# An antibody Fv against an AraC-like DNA-binding protein

The chemical problem here is a surface that sets acidic side chains, which are costly to strip of water, right beside aromatic and aliphatic ones that favour burial. A binder has to accommodate both within a small area. The surface belongs to an AraC-like DNA-binding protein from Luteibacter rhizovicinus, possibly just one domain of it, and the binder is an antibody Fv. Every structure and every verdict on binding comes from computation, and none from measurement.

Target sequence: MPAIDPRYRRIKSYIEKNLDDSELDAASIQAVFGLSRATLYRLFDEVGGITRYIRDSRLTAAYNHLQQHPSCNLTWLLYELGFASERQFQRSFRARFGVSPAQWRERCRHREDGYECVLDFA

Starting design: VH: QVQLVQSGAEVKKPGASVKVSCKASGYSSALPFMNWVRQAPGQGLEWIGVILAPIGETWLDQKFKDRVTITVDKSTSTAYMELSSLRSEDTAVYYCARFRKLHPEKNYWGQGTLVTVSS VL: EIVLTQSPATLSLSPGERATLSCRASESVSSGGTSYLNWFQQKPGQPPKLLIHAASTLQSGVPSRFSGSGSGTDFTLTISSLEPEDFAVYFCQQNYKLPLTFGGGTKVEIK

Computed backbone of the complex, before any changes:
């Protein structure tokens, strides 16, 4: 199980704390932890690789945030979470969840009656 | 270690303009938002506005929208706030700051820039 | 615009005493179980320093004598036993809606 290796847990924690850094990628993690590319990818093999793990972590954070704050400004959210562009965010979110960020937000807005995100226009 | 380093103090006459710079270094240079806040002597804090650096979009407090321009130079990781038509009540310390909603613990302030407007 | 009203404007206290500072918002700054209310400490000639985020979560390195509480519109900062370095001005800030707003501050001064 990948959770047994202490380097996996340290790198996972580092990723979760640094999702907002658009420069966070396999190369930057290699530099921080002093790891070869092969070693880093092997550590994250069971989750589909380090690059996929980072992307999925950002997408999960976006999904959860929209659930809690359904009026949230999508442009603000994607950049707060370290996505490089709106196009990348939209495509990845739909691929992962089967709906667009706006569609998910709209479903959550009906469920969370009356709440609005402060950052609709941040 | 994240640092926001601002330009030095300025003395201006009424009617002039001032442009304050804020250079981000270290980790904060990748953060997308830069806020500007001011504090008149002995007074509280007043938010001026924010820029979203990747696209250059700004949101300004209505009080300032006709006199403030906030910009960013991404190549130098430097944000600018320009305030025009200065009045004596614009005398204040001007701060750049990073405020985060999703990571509120990642909160950073510049050292402040004193702008004195006197005749 | 969300107005933050802090009270009292000034607290005159001695080291070792308990300080209780209030921040009231003109509308709720809480959503989804999260309160977007921060507390800052400011000493003369320095930028504000974040002490507490999300109403009650202490920043790393902030002493445990500081605590925050409240939700919705009513928030409290407590310093259980004042130390000499705690005599400063304290501001609340909401990061819920633009424009971002700050309270007028509470000055904690030595009696």
């Amino acid at each position: 199980m990948p959770a047994i290796d202490p380097r996996y847990r340290r790198i996972k924690s580092y990723i979760e704390k640094n999702l907002d850094d658009s420069e966070l990628d396999a190369a930057s993690i290699q530099a921080v932890f002093g790891l070869s590319r092969a070693t880093l990818y092997r550590l994250f093999d069971e989750v589909g690789g380090i690059t996929r793990y980072i992307r999925d972590s950002r997408l999960t954070a976006a999904y959860n945030h929209l659930q809690q704050h359904p009026s949230c400004n999508l442009t603000w959210l994607l950049y707060e979470l370290g996505f490089a562009s709106e196009r990348q965010f939209q495509r990845s979110f739909r691929a992962r969840f089967g709906v667009s960020p706006a569609q998910w937000r709209e479903r959550c807005r009906h469920r969370e009656d009356g709440y609005e995100c402060v950052l609709d226009f941040a | 270690q994240v640092q926001l380093v601002q330009s030095g103090a300025e003395v201006k006459k009424p009617g002039a303009s001032v442009k304050v710079s804020c250079k981000a270094s270290g980790y904060s240079s990748a953060l997308p938002f830069m806020n500007w806040v001011r504090q008149a002597p002995g007074q509280g804090l007043e938010w001026i506005g924010v820029i979203l650096a990747p696209i250059g979009e700004t949101w300004l407090d209505q009080k300032f929208k006709d006199r403030v321009t906030i910009t960013v130079d991404k190549s130098t990781s430097t944000a600018y706030m320009e305030l025009s038509s200065l009045r004596s009540e614009d005398t204040a310390v001007y701060y750049c700051a990073r405020f985060r909603k999703l990571h509120p613990e990642k909160n950073y302030w510049g050292q402040g820039t004193l702008v004195t407007v006197s005749s | 615009e969300i107005v933050l009203t802090q009270s009292p404007a000034t607290l005159s206290l001695s080291p070792g005493e308990r300080a209780t500072l209030s921040c009231r918002a003109s509308e709720s700054v809480s959503s989804g179980g999260t309160s977007y209310l921060n507390w800052f400490q400011q000493k003369p000639g320095q930028p504000p320093k974040l002490l507490i985020h999300a109403a009650s979560t202490l920043q790393s390195g902030v002493p445990s004598r500081f605590s925050g509480s409240g939700s919705g519109t009513d928030f409290t900062l407590t310093i259980s036993s004042l130390e000499p370095e705690d005599f400063a001005v304290y501001f609340c800030q909401q990061n819920y809606k633009l424009p971002l707003t700050f309270g007028g501050g509470t000055k904690v001064e030595i009696k």

Numbering runs sequentially along each chain rather than by an antibody scheme. Binder residues are marked VH or VL, and unmarked residues belong to the target. At the start, CDR-H1 and CDR-H2 rest against helical Trp76 and Tyr79, CDR-H3 spans from loop residue Asp20 to Glu80 and Leu81, and CDR-L1 reaches His69. Each variant is made from the best design so far, the baseline, and compared with it.

## The heavy chain at Tyr79 and Asp20

For VH Leu52→Trp, the predicted consequence is that binding worsens. The CDR-H2 leucine packs against Tyr79, whereas the tryptophan variant yields no reliable model of the complex. The indole may be too bulky here, but there are no new contacts to check that against. The leucine stays.

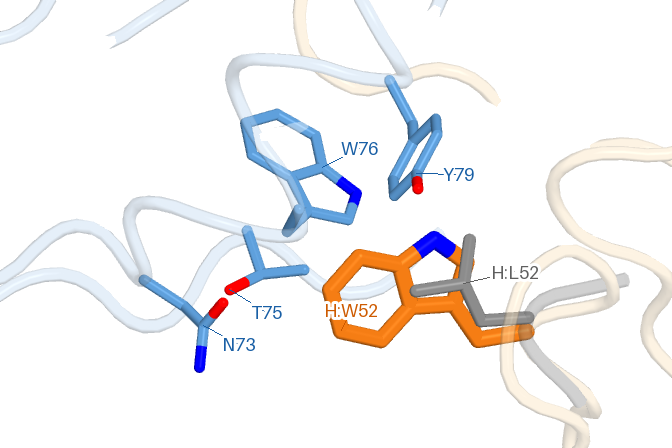
VH Leu52→Trp near target Asn73, Thr75, Trp76 and Tyr79, with the old side chain gray, the new one orange and target residues blue. Throughout, dashed lines are the polar contacts of just the one model drawn; the discussion ignores those that don't recur across predictions.

Against the target, the VH His103→Phe variant is predicted to outperform the baseline. In CDR-H3, the histidine lies against Asp20, while the phenylalanine also reaches Leu19, Glu80 and Leu81. The binder shifts, bringing VH Ala30 onto Glu23 and VH Phe33 onto Tyr79. A larger, less polar ring plausibly suits the leucines between the target's loop and helix. This becomes the baseline.

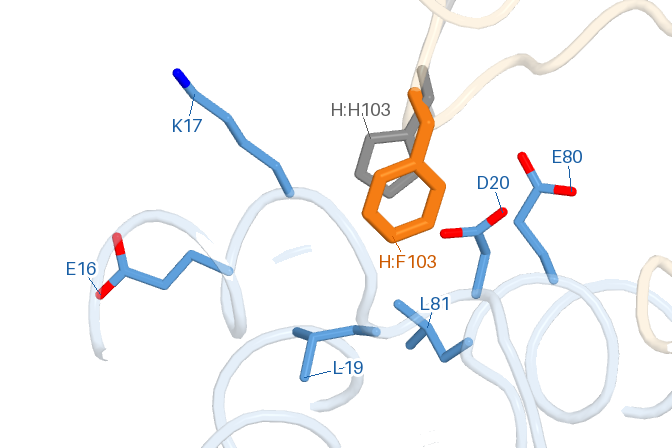
VH His103→Phe with target Glu16, Lys17, Leu19, Asp20, Glu80 and Leu81.

## CDR-H1 and other loops

The VH Tyr27→Gly/VH Leu102→Thr/VL Ser31→Arg variant is expected to bind less strongly than the baseline. The glycine gives up the tyrosine's packing on Asp21. The threonine hydrogen-bonds to Glu80 and still meets Leu81, but loses the leucine's contact with His65. The arginine, replacing a barely engaged serine, bonds to the Gln68 backbone, packs on Gln68, Pro70 and Tyr115, and pairs with Glu112. The pose moves, and VH Lys101 loses its backbone bond to Glu80. Lost heavy-chain contacts may outweigh the gains, though no single change can be blamed, and none is kept.

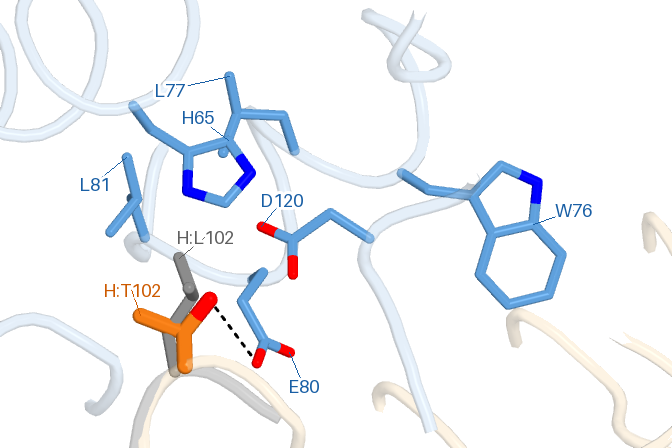
VH Leu102→Thr with target His65, Trp76, Leu77, Glu80, Leu81 and Asp120.

VH Leu31→Ile probably makes no difference to binding. This CDR-H1 leucine only grazes Asp20, and the isoleucine has no consistent partner. The pose shifts and VH Ala30 leaves Glu23, apparently at little cost. The baseline is unchanged.

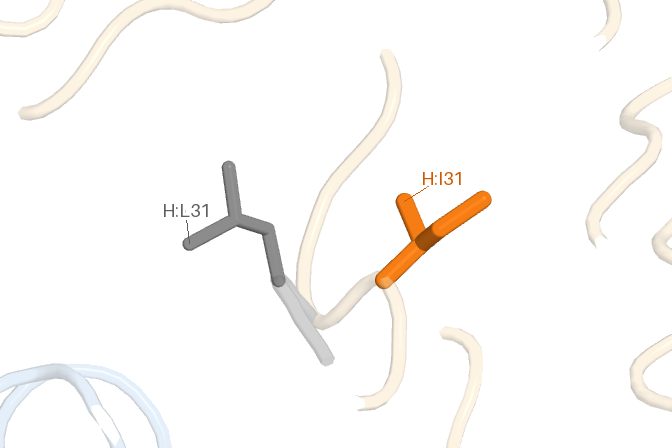
VH Leu31→Ile, with the old binder laid onto the new pose and no target residue near enough to draw.

According to the prediction, VH Phe33→His makes the binder far worse at holding the target. The phenylalanine, also in CDR-H1, packs against Trp76 and Tyr79, and with histidine no trustworthy pose emerges. A smaller, polar ring is likely a poor partner for these aromatics, so the phenylalanine remains.

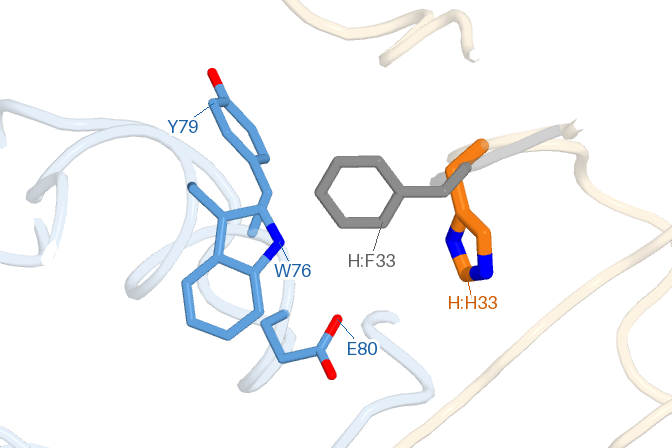
VH Phe33→His, with the variant laid onto the earlier design's pose beside target Trp76, Tyr79 and Glu80.

## CDR-H3 and the light chain

With VH Arg100→Gly/VL Ser31→Gln, the modelled interaction is reinforced. The arginine forms salt bridges to Asp20 and Glu80 and bonds to the Glu80 backbone, whereas the glycine merely brushes Glu80. In CDR-L1, the glutamine turns a glancing contact into packing and a backbone hydrogen bond with His69. Perhaps the arginine's ion pairs barely repay their desolvation, or glycine lets the loop settle, or the glutamine supplies the gain. Both changes enter the baseline.

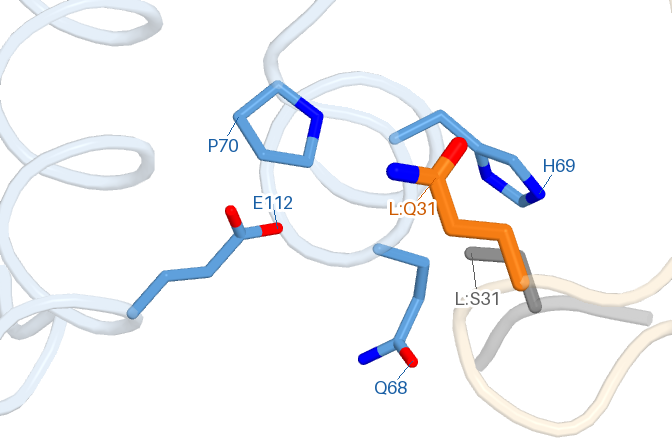
VL Ser31→Gln with target Gln68, His69, Pro70 and Glu112.

For VH Phe103→Arg/VL Gly32→Asn, the computed result is that binding worsens sharply. The arginine abandons the ring's packing on Leu19, Asp20 and Leu81, lying along Lys17 and bonding to the backbone of Glu16 and Lys17. VH Leu102 also loses its backbone bond to Glu80. The asparagine packs on Gln68 and bonds to its backbone, where glycine hardly makes contact. The lost hydrophobic packing is the likelier cause, although the pairing prevents proof. Neither change is retained.

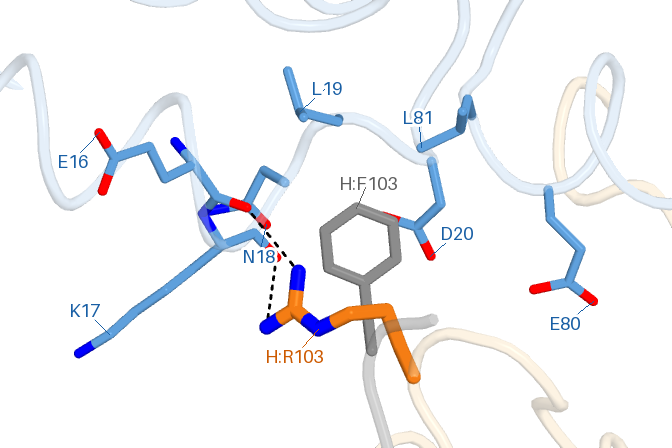
VH Phe103→Arg with target Glu16, Lys17, Asn18, Leu19, Asp20, Glu80 and Leu81.

The VH Lys101→His/VH Lys106→Pro/VL Gln31→Ser variant performs far worse than the baseline in the prediction. VH Lys101 packs on Trp76 and bonds through its backbone to Glu80, but histidine only skims them. Proline removes the salt bridge from VH Lys106 to Asp20, along with hydrogen bonds to Asn18 and the Lys17 backbone, and may also distort CDR-H3. The serine trades His69 for the Glu116 backbone. New packing elsewhere, including VH Trp59 on Trp76, does not appear to compensate, and the baseline stands.

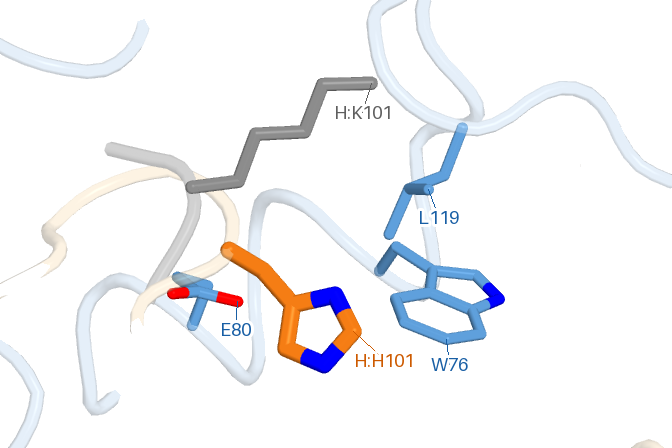
VH Lys101→His with target Trp76, Glu80 and Leu119.

The VH Lys101→Ile/VL Gln31→Ser/VL Leu100→Phe variant is predicted to bind more strongly than the baseline. Isoleucine preserves the Trp76 packing and the backbone bond to Glu80 without carrying a charge. In CDR-L3, phenylalanine reaches Trp76, where leucine has no lasting contact, and the serine exchanges His69 for the Gln68 backbone. VH Val50 and VH Trp59 also close on Trp76, and VH Phe103 gains a backbone bond to Glu80, while VH Pro32 leaves Tyr79 and VL Tyr36 loses its hydrogen bond to His69.

Fuller burial of Trp76 is a reasonable explanation, though the credit is shared. Since serine returns in both this variant and the previous one, it cannot by itself explain their opposite outcomes. All three changes are carried forward.

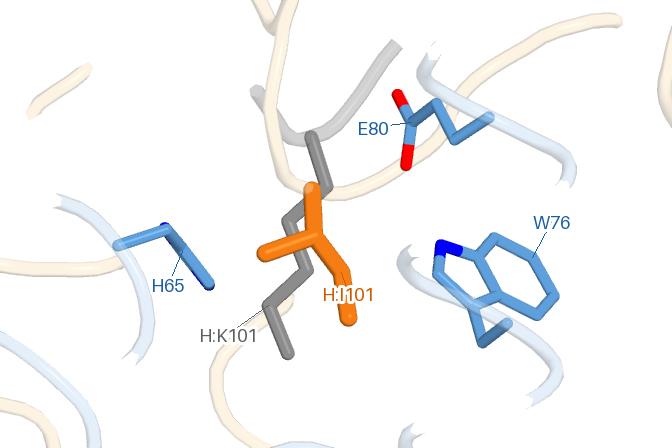
VH Lys101→Ile with target His65, Trp76 and Glu80.

## Loops facing Asp21, Gln68, His69 and the aromatic helix

VH Tyr27→Asp/VL Leu98→Tyr probably impairs binding severely. The aspartate loses the tyrosine's contact with Asp21 and brings negative charge toward an acidic loop. In CDR-L3, the new tyrosine packs on Trp76 as the leucine does. Repulsion is a plausible cause, but so is a poorer fit of the larger ring. Both changes are dropped.

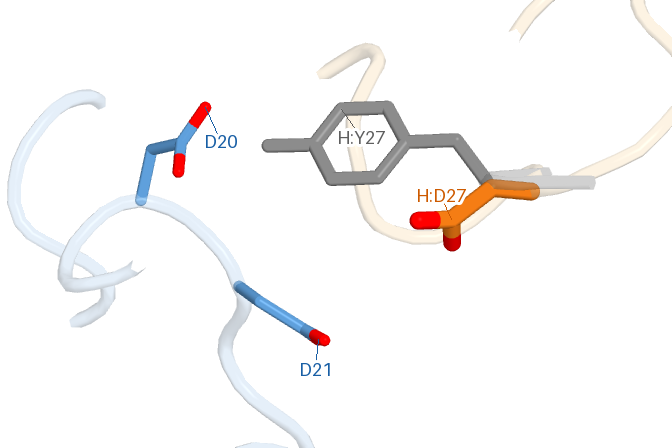
VH Tyr27→Asp with target Asp20 and Asp21.

By the prediction, VL Gly32→Tyr leaves the binder no better or worse at holding the target. The glycine makes a backbone-to-backbone hydrogen bond with Gln68, and tyrosine replaces this with packing on Gln68, Pro70 and Arg111. The exchange seems even, and glycine stays in the baseline.

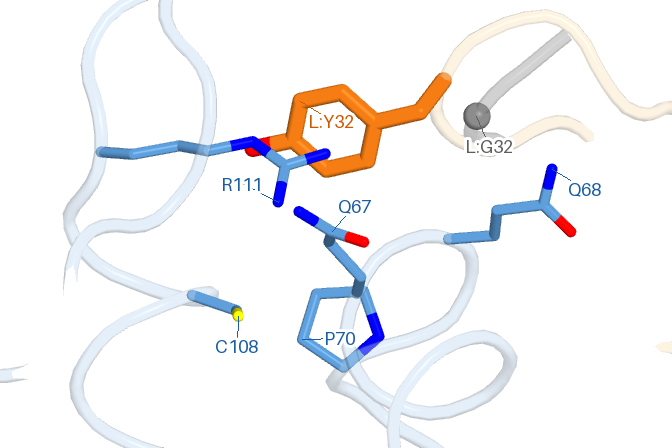
VL Gly32→Tyr with target Gln67, Gln68, Pro70, Cys108 and Arg111.

With VH Tyr27→Phe, the computed interaction is undisturbed. Packing on Asp21 fades to a slight touch, so neither the hydroxyl nor that close contact seems essential. A ring may still matter, perhaps for the shape of CDR-H1, but glycine and aspartate appear here only alongside other changes. Tyrosine is kept.

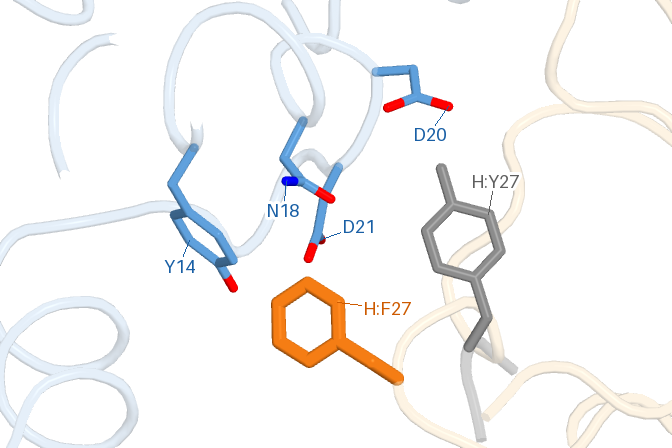
VH Tyr27→Phe with target Tyr14, Asn18, Asp20 and Asp21.

For VH Ile55→Val, the prediction is that binding holds. Both branched side chains pack on Tyr79 from CDR-H2, which suggests that isoleucine's extra carbon contributes little. With nothing gained, the baseline keeps isoleucine.

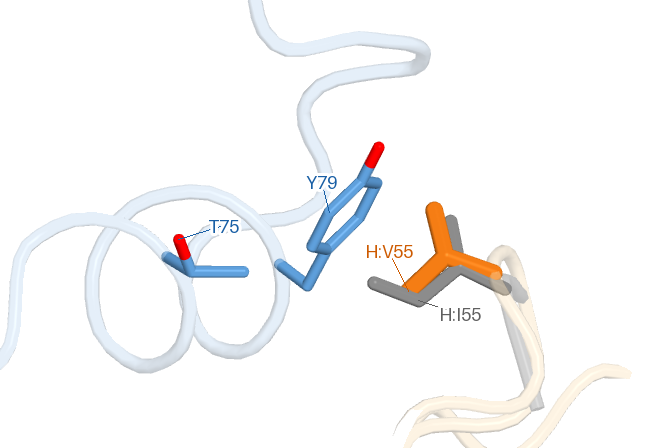
VH Ile55→Val with target Thr75 and Tyr79.

Against the target, the VL Tyr96→Lys variant is modelled as on par with the baseline. Either residue at this CDR-L3 position packs on His69 and bonds to it through the backbone, so the ring appears dispensable. The change is not adopted.

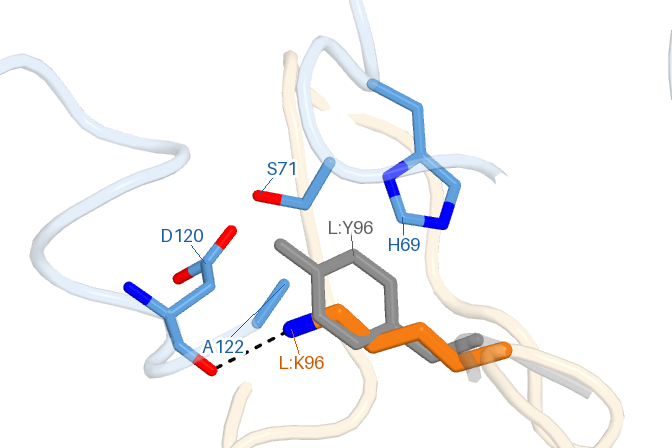
VL Tyr96→Lys with target His69, Ser71, Asp120 and Ala122.

The VL Tyr96→Ser variant is expected to bind about as strongly as the baseline. Serine loses the packing on His69, which VL Ser31 picks up, but retains the backbone hydrogen bond. Taken with the lysine, this suggests a position that works through its main chain. The baseline again stays.

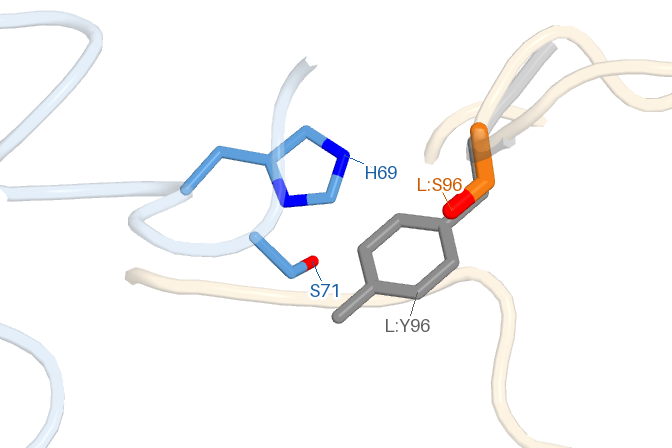
VL Tyr96→Ser with target His69 and Ser71.

## CDR-H3 beside Asp20

VH Phe103→Tyr probably has little effect on binding. Tyrosine keeps the Asp20 contact but exchanges those with Glu80 and Leu81 for packing on Lys17 and a hydrogen bond to the Glu16 backbone. Arginine makes similar new contacts in a variant that fares much worse, which hints that a large, neutral ring matters more than its exact partners. Phenylalanine is retained.

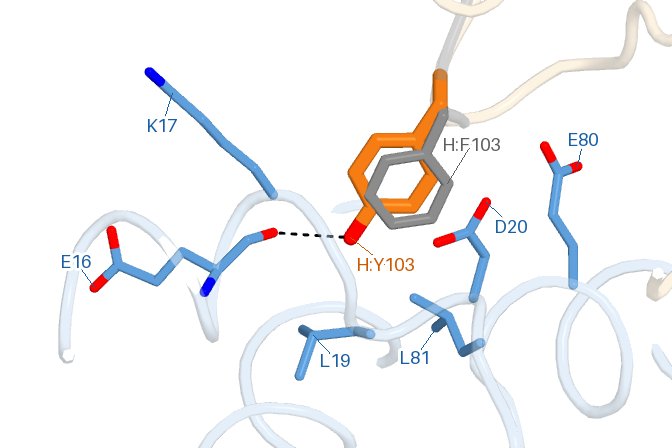
VH Phe103→Tyr with target Glu16, Lys17, Leu19, Asp20, Glu80 and Leu81.

According to the prediction, VH Arg98→Trp makes the binder neither better nor worse at holding the target. The arginine forms a salt bridge with Asp20, which the tryptophan scarcely reaches. That ion pair seems expendable, possibly because VH Lys106 also pairs with Asp20 in the baseline. The arginine stays.

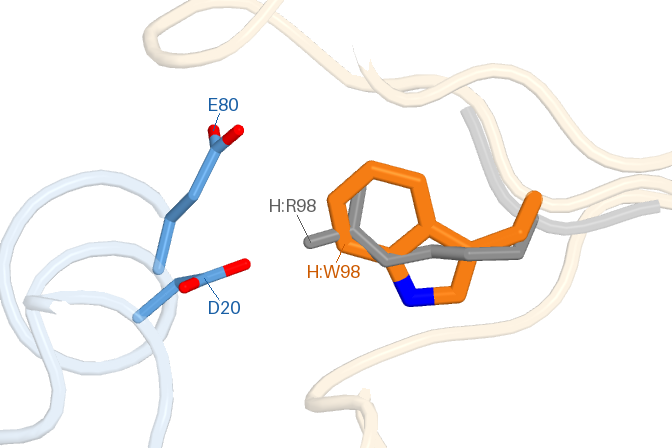
VH Arg98→Trp with target Asp20 and Glu80.

## What the target asks of a binder

The best design overall carries VH Arg100→Gly/VH Lys101→Ile/VH His103→Phe/VL Leu100→Phe, with VL position 31 back at its original serine. It is predicted to bind far better than the starting design, and its interface is modelled with confidence.

Final design: VH: QVQLVQSGAEVKKPGASVKVSCKASGYSSALPFMNWVRQAPGQGLEWIGVILAPIGETWLDQKFKDRVTITVDKSTSTAYMELSSLRSEDTAVYYCARFGILFPEKNYWGQGTLVTVSS VL: EIVLTQSPATLSLSPGERATLSCRASESVSSGGTSYLNWFQQKPGQPPKLLIHAASTLQSGVPSRFSGSGSGTDFTLTISSLEPEDFAVYFCQQNYKLPFTFGGGTKVEIK

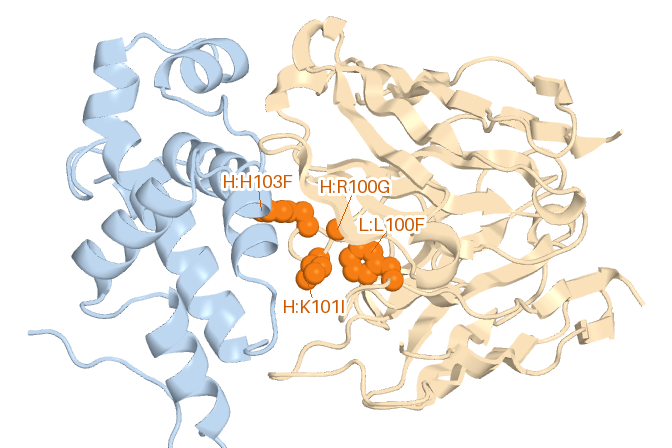
The whole final complex, with the target pale blue, the binder pale orange and side chains that differ from the start as orange spheres.

The predictions favour a hydrophobic enclosure for Trp76, built from VH Phe33, VH Val50, VH Trp59, VH Ile101, VL Leu98 and VL Phe100. Next to it, Tyr79 is served by modest nonpolar side chains at VH positions 52, 54 and 55. In CDR-H3, the favoured arrangement is glycine at VH 100, leucine at VH 102 against His65, Leu77 and Leu81, and phenylalanine or tyrosine at VH 103.

The acids appear to need less charge pairing than one might expect. The backbone of VH 101 to 103 hydrogen-bonds to Glu80, and the arginines at VH 98 and VH 100 each prove replaceable in the models. VH Lys106 is worth keeping at Asp20, although its contribution is never isolated. Around Gln68 and His69, VL 32 and VL 96 tolerate quite different side chains with no predicted gain.

The clearest things to avoid are histidine at VH 33 and tryptophan at VH 52. On the weaker evidence of combined changes, the predictions also argue against arginine at VH 103, proline at VH 106, histidine at VH 101, threonine at VH 102, tyrosine at VL 98, and glycine or aspartate in place of the ring at VH 27.